A nanobody against ribonuclease P protein component 2

The target is ribonuclease P protein component 2 from Candidatus Nanohaloarchaea: MKRKIPAERKSQRYIKFKIHSNTDHSLSDIVEEFWSAVHSYMGSKDASQAEPWLIANKFSRQNQEGVIRVNRDFEDDLRTSLILIDKVQGEDAFLSTQDVSGTLRKLD

The starting nanobody, numbered sequentially along its chain: QVQLVESGGGLVQAGGSLRLSCAASGSTISGQQTGWYRQAPGKQRELVAAILPSGKEFYADSVKGRFTLSRDNAKNTVYLQMNSLKPEDTAVYYCNVETPTNYWGQGTQVTVSS

A model of the two together, with the target as the first chain:
Amino acid sequence: MKRKIPAERKSQRYIKFKIHSNTDHSLSDIVEEFWSAVHSYMGSKDASQAEPWLIANKFSRQNQEGVIRVNRDFEDDLRTSLILIDKVQGEDAFLSTQDVSGTLRKLD
Amino acid sequence: QVQLVESGGGLVQAGGSLRLSCAASGSTISGQQTGWYRQAPGKQRELVAAILPSGKEFYADSVKGRFTLSRDNAKNTVYLQMNSLKPEDTAVYYCNVETPTNYWGQGTQVTVSS
């Protein structure tokens, strides 16, 4: 018999980030760098279990902000992956974490 | 738990200089993303300067050439040297460390008069 689903409902974290760069980057620019950083830090096995996902309709090119969803147990690993980013599309850049929430609504 | 204490703010005439200090306790800031942000009344908080684990430094365009970030790992302290201050630099300045947990100081007021 499988367990009830309270843990599955609490399994996600939403991380709001800001990109700091001299260039306004597109969503695709940061998706490339984000995926590379996650795999480099966590490895393919942990990245698969973390299920990181950059939420496209929450990306603001004007504000250089976005939201990443990740399984709860991998929140710190994901945030560390972001801290290690120091370039996007070959240009100097870094990410800062603005907010973290268990639900997407609290970040809006 | 990391605690950050800023000091060195105050009132200064345009063209003057201030040095902000951020003393950290509870964890070493060496190798962490550390930096300074500022917020003027009615504006969003903005990056002023940061240093990454890689040692790479970032400066907002508005402060490049005037502000210099440095770290004293023995004192577990990060500094912001602010030269050629302008009235537009008036703001509350916040120290930040991301470990990956975000830690913020209480802020220190910098006021630049004409």

Every structure and binding outcome here is computed, not measured.

Q: In round 1, how does L52K+P53F+F58D fare against the starting design, our reference?

A: Far worse, by prediction. In the reference, L52 rests on target D86 and F94, P53 on target I83, and F58 on target D92, A93 and F94. The variant finds no reliable pose. Two charges beside a hydrophobic ring may be costly, but no single replacement can be blamed.

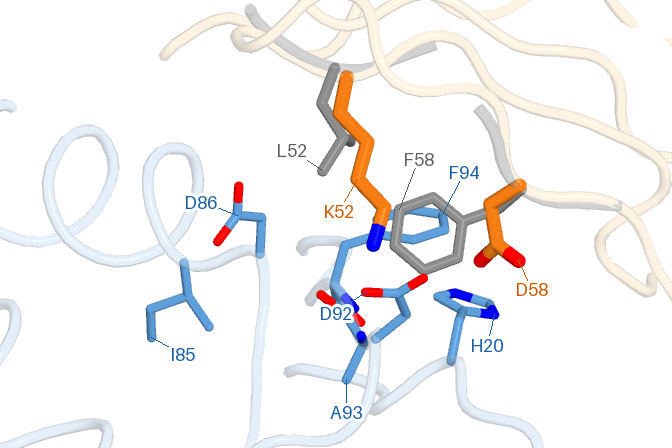
F58D and L52K on the reference pose near target D86 and F94, with old side chains gray, new ones orange and target residues blue. Here and below, any dashes link polar atoms that lie close in one sampled model; the text goes by what most predictions agree on, which may be fewer bonds.

Q: In round 2, does Q33Y make a worse binder than the reference?

A: Yes, predicted binding is far worse. Binder Q33 lies against target F94 and hydrogen-bonds to the L95 backbone. With tyrosine, no convincing complex emerges, perhaps because the ring cannot fit where the slimmer amide does.

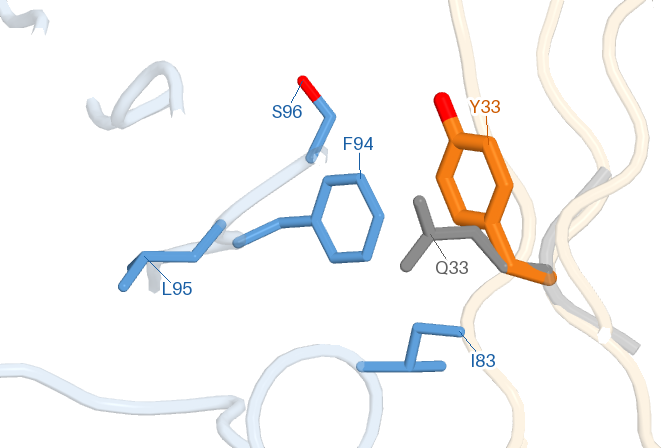
Q33Y near target F94 and L95.

Q: In round 3, how does P100A change engagement with the target?

A: It weakens the modelled engagement. Binder P100, in CDR3, presses against D76 and R79 on a target helix. Alanine keeps the D76 contact and the backbone hydrogen bond to R79 but stops packing against that arginine, a loss that may outweigh binder E98's new contact with target S96.

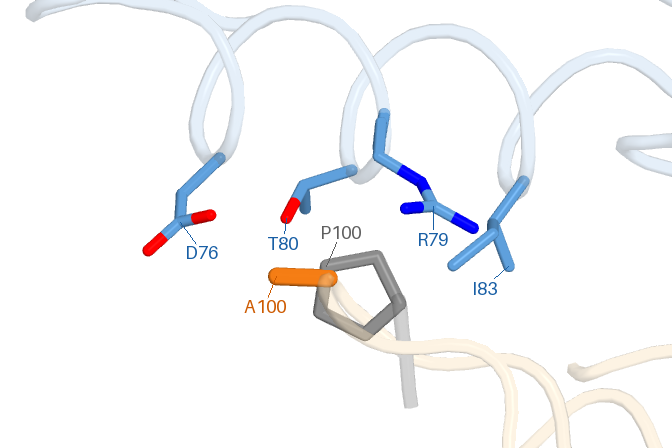
P100A near target D76 and R79.

Q: In round 4, does E98L strengthen or weaken the complex?

A: It greatly weakens the predicted complex. Binder E98 touches target I83 and hydrogen-bonds to both the backbone and side chain of target T97. Leucine's side chain can make neither bond, which may explain why the pose becomes uncertain.

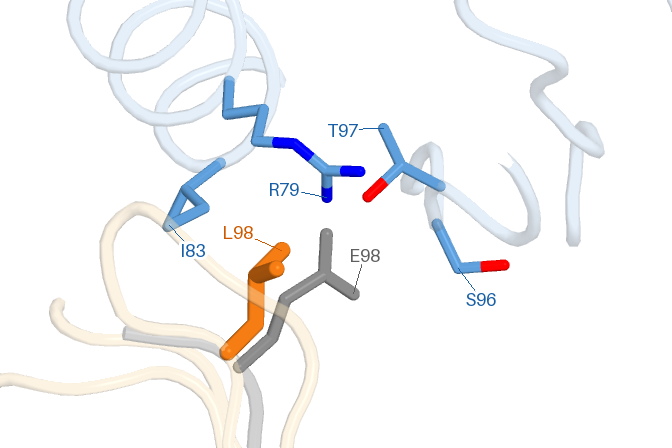
E98L near target I83 and T97.

Q: In round 5, should we expect L52S to leave binding intact, or change it?

A: Expect a change for the worse. Binder L52, in CDR2, covers target D86 and F94, whereas serine makes no lasting contact. Binder F58 also slips off target D92 and A93. New contacts with target H20, I83 and L84 apparently do not repay the lost hydrophobic packing.

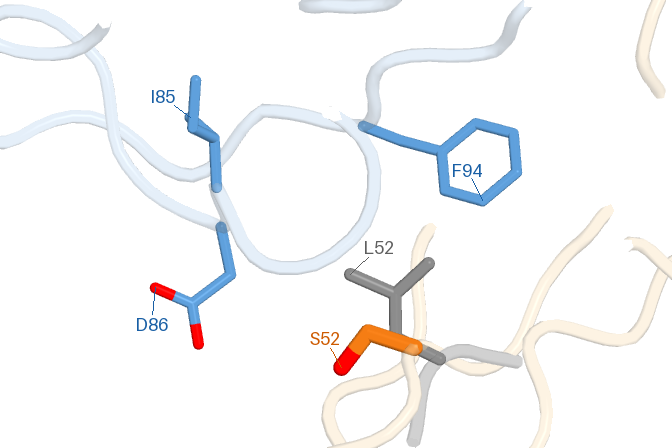
L52S near target D86 and F94.

Q: In round 6, how does T101R fare compared with the reference?

A: It is predicted to fare better. Binder T101 only grazes target R79, while the long, positive arginine forms salt bridges with target E75 and D76. These seem to outweigh repulsion from nearby R79. T101R is carried forward in the new reference.

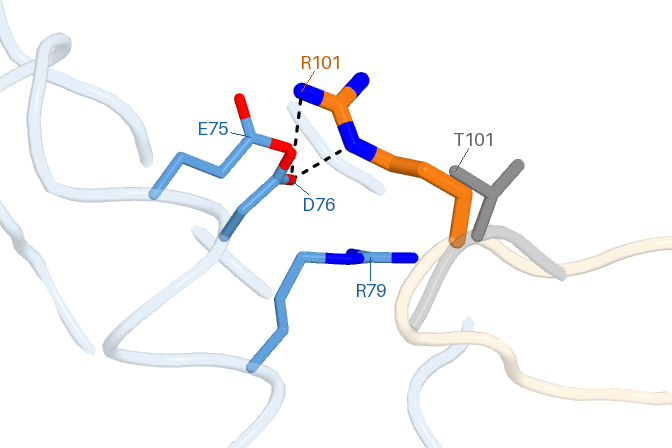
T101R near target E75, D76 and R79.

Q: In round 7, is the binder worse after Q33Y than this new reference?

A: Yes, it is again predicted to bind far worse. Glutamine's fit against target F94 and L95 gives way to an uncertain pose. The added salt bridges apparently cannot make up for it.

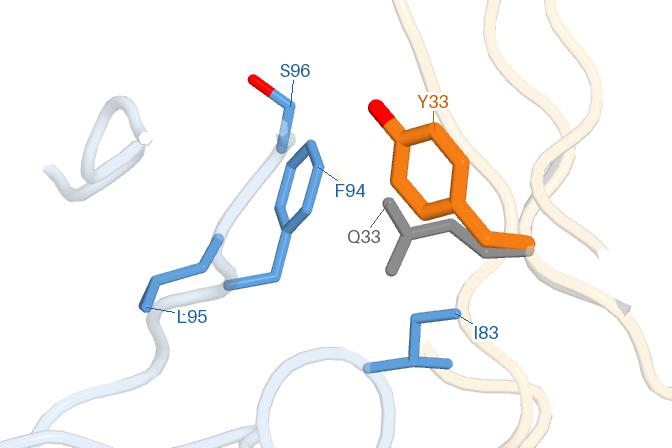
Q33Y on the reference pose near target F94 and L95.

Q: In round 8, what does L52I+K56R+F58Y do to engagement?

A: It leaves computed engagement about the same, so the reference stays. Each replacement preserves its chemistry: isoleucine still meets target D86 and F94, arginine keeps lysine's salt bridges to target D86 and D92, and tyrosine covers the same residues as phenylalanine. Tyrosine adds a hydrogen bond to the target's A93 backbone, while binder S54 loses one to D86.

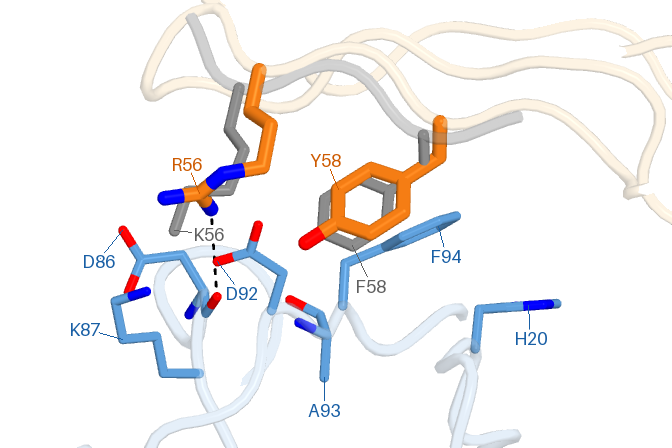
K56R and F58Y near target D86, D92, A93 and F94.

Q: In round 9, does F58M strengthen or weaken the complex?

A: Neither, by prediction. Flexible, hydrophobic methionine lies across target D92, A93 and F94 as phenylalanine does, suggesting that a ring is unnecessary. Binder P100 gains contact with target T80, but the reference stands.

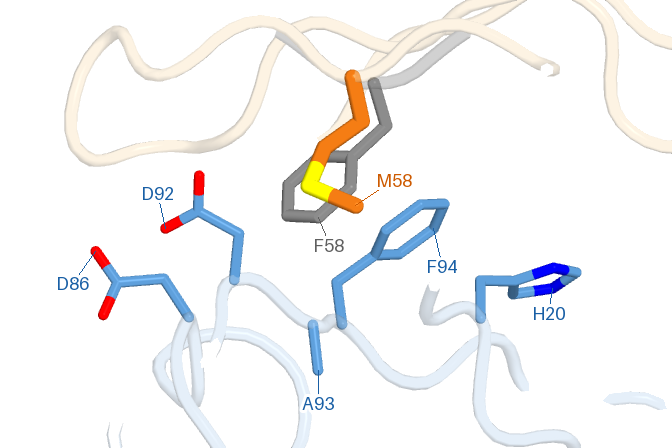
F58M near target D92, A93 and F94.

Q: In round 10, should we expect N102D to preserve binding or alter it?

A: Expect it to stay about the same. Binder N102 hydrogen-bonds to target T97, while aspartate instead forms a salt bridge with target R79. The trade looks even and is not kept.

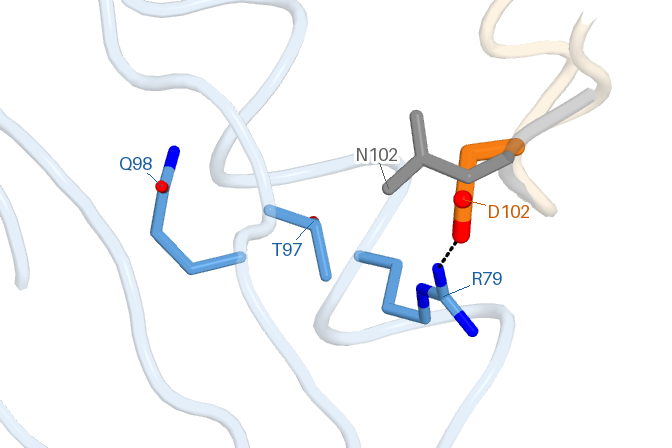
N102D near target R79 and T97.

Q: In round 11, how does N102H compare with the reference?

A: It fares worse in the prediction. Histidine keeps the bonds to target T97 and reaches target D99, and binder Q33 gains contact with target I83. However, binder Q33 and E98 lose their hydrogen bonds to the target backbone at L95 and T97. The ring may nudge these anchors out of place.

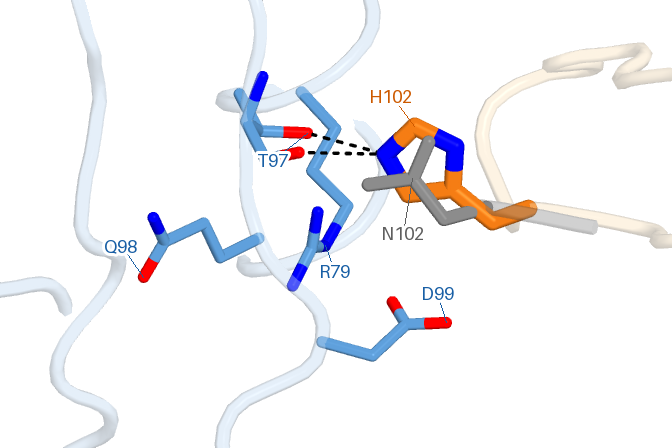
N102H near target T97 and D99.

Q: In round 12, does L52F+F58R+N102D leave us with a worse binder?

A: Yes, a far worse one by prediction. The reference's packing around target F94 gives way to no dependable pose. Since N102D is tolerated alone, suspicion falls on bulk at binder position 52 or charge at 58, though neither is isolated.

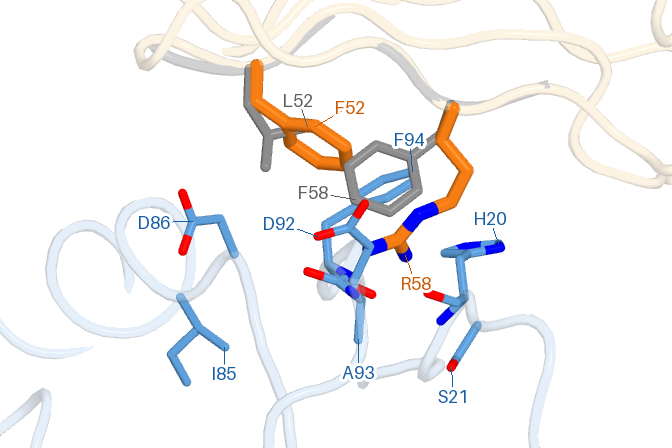
F58R and L52F on the reference pose near target D86, D92 and F94.

Q: In round 13, how does S54T+F58L+R101I affect engagement?

A: It sharply weakens predicted engagement. In the reference, S54 bonds to target D86, F58 covers target D92 through F94, and R101 pairs with target E75 and D76. The variant cannot be placed reliably. Isoleucine cannot form those salt bridges, but the other replacements may matter too.

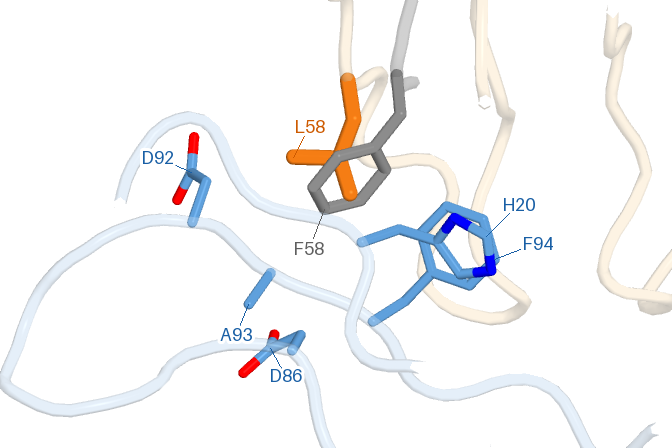
F58L near target D92, A93 and F94.

Q: In round 14, does S30R+F58M+P100A make the complex stronger or weaker?

A: Neither, as modelled, and the reference stays. Binder position 30 has no stable contact before or after, and M58 preserves the packing of F58. Alanine again loses packing against target R79, while binder E98 gains some against target T97. The contacts do not settle why the earlier cost of P100A is unseen here.

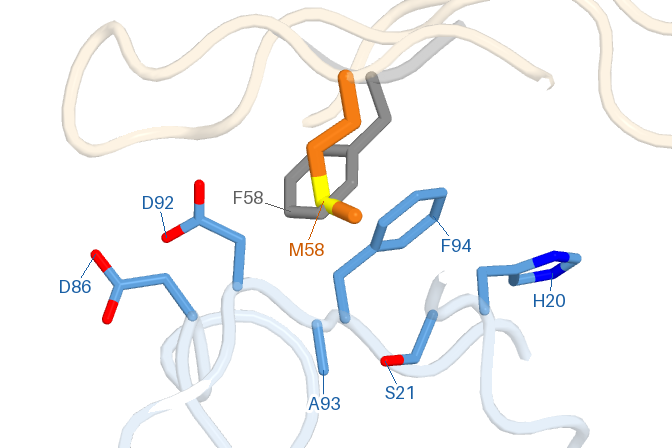
F58M near target D92, A93 and F94.

Q: In round 15, should we expect binding to hold steady or change with A50L+K56E+N102E?

A: Expect a large change for the worse. In the reference, small A50 sits against target F94, K56 pairs with target D86 and D92, and N102 bonds to target T97. The variant has no trustworthy pose. Leucine may crowd F94, and E56 may repel the aspartates, but their effects cannot be separated.

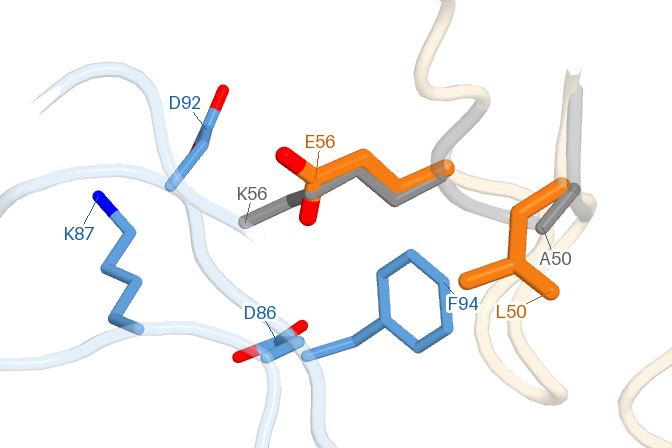
K56E and A50L on the reference pose near target D86, D92 and F94.

Q: In round 16, how does K56I+R101L+N102G fare against the reference?

A: Far worse, the prediction says. It removes the positive charges facing both acidic pairs on the target, along with the side chain beside target T97, and no clear pose remains. Losing both sets of salt bridges is a plausible cause, though glycine may also loosen the loop.

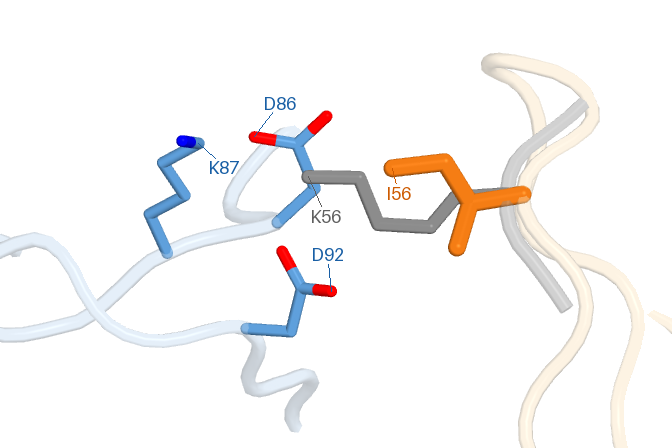
K56I on the reference pose near target D86 and D92.

Q: In round 17, is the binder worse after Q32S+F58M+T99S?

A: No, it is predicted to bind better, and it becomes the reference. Binder position 32 makes no regular contact either way, M58 keeps the packing on target D92 through F94, and S99 brushes target I83 where threonine has no steady partner. Binder P53, E98 and P100 gain packing against target L84, T97 and T80, respectively, and binder K56 no longer sits near the positive target K87. With F58M neutral alone, the smaller serines may help the loops settle, but no one replacement earns the credit.

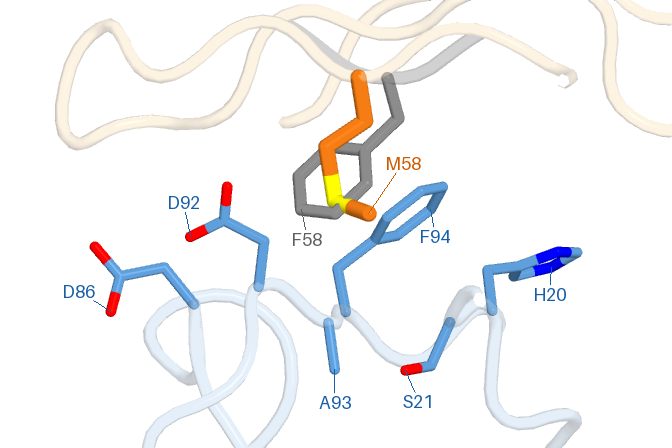
F58M near target H20, D92, A93 and F94.

Q: In round 18, how does R101L change engagement?

A: It weakens computed engagement. Arginine pairs with target E75 and D76 and leans on R79, whereas leucine only skims D76 and R79. Like the comparison with threonine, this suggests that the position benefits from a long, positive side chain.

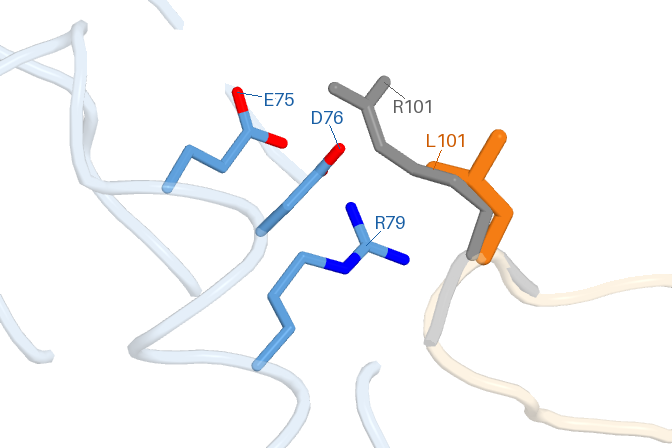
R101L near target E75, D76 and R79.

The best design overall carries Q32S+F58M+T99S+T101R and is predicted to bind far better than the start, with a confidently modelled interface: QVQLVESGGGLVQAGGSLRLSCAASGSTISGSQTGWYRQAPGKQRELVAAILPSGKEMYADSVKGRFTLSRDNAKNTVYLQMNSLKPEDTAVYYCNVESPRNYWGQGTQVTVSS

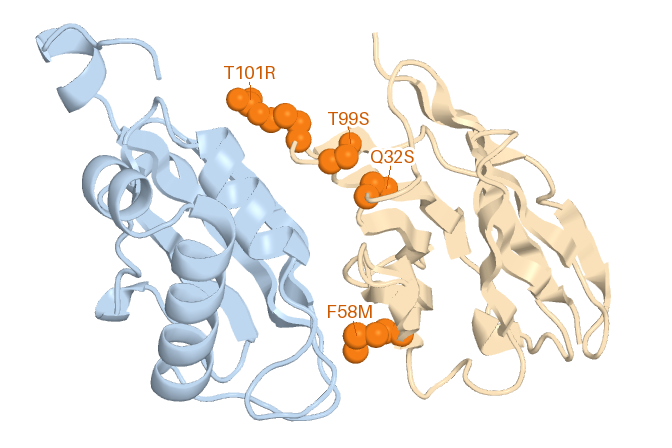
The final complex, with the target pale blue, the binder pale orange and the side chains that differ from the start as orange spheres.

The predictions favor a binder that surrounds target F94 with Q33, L47, A50, L52 and M58. Position 52 suits leucine, or isoleucine in the combination tried, and position 58 accepts methionine, phenylalanine or, in that same combination, tyrosine. They also favor a positive side chain at each of the target's acidic pairs: lysine or probably arginine at binder position 56 for D86 and D92, and arginine at 101 for E75 and D76. Binder Q33 and E98 are worth keeping for their hydrogen bonds to the target strand, with proline at 100 and asparagine or aspartate at 102.

They disfavor tyrosine at binder position 33, serine at 52, leucine at 98 or 101, and histidine at 102. Charges at 52 or 58, added bulk at 50 and loss of the positive charge at 56 also look risky, though that evidence comes only from combined replacements.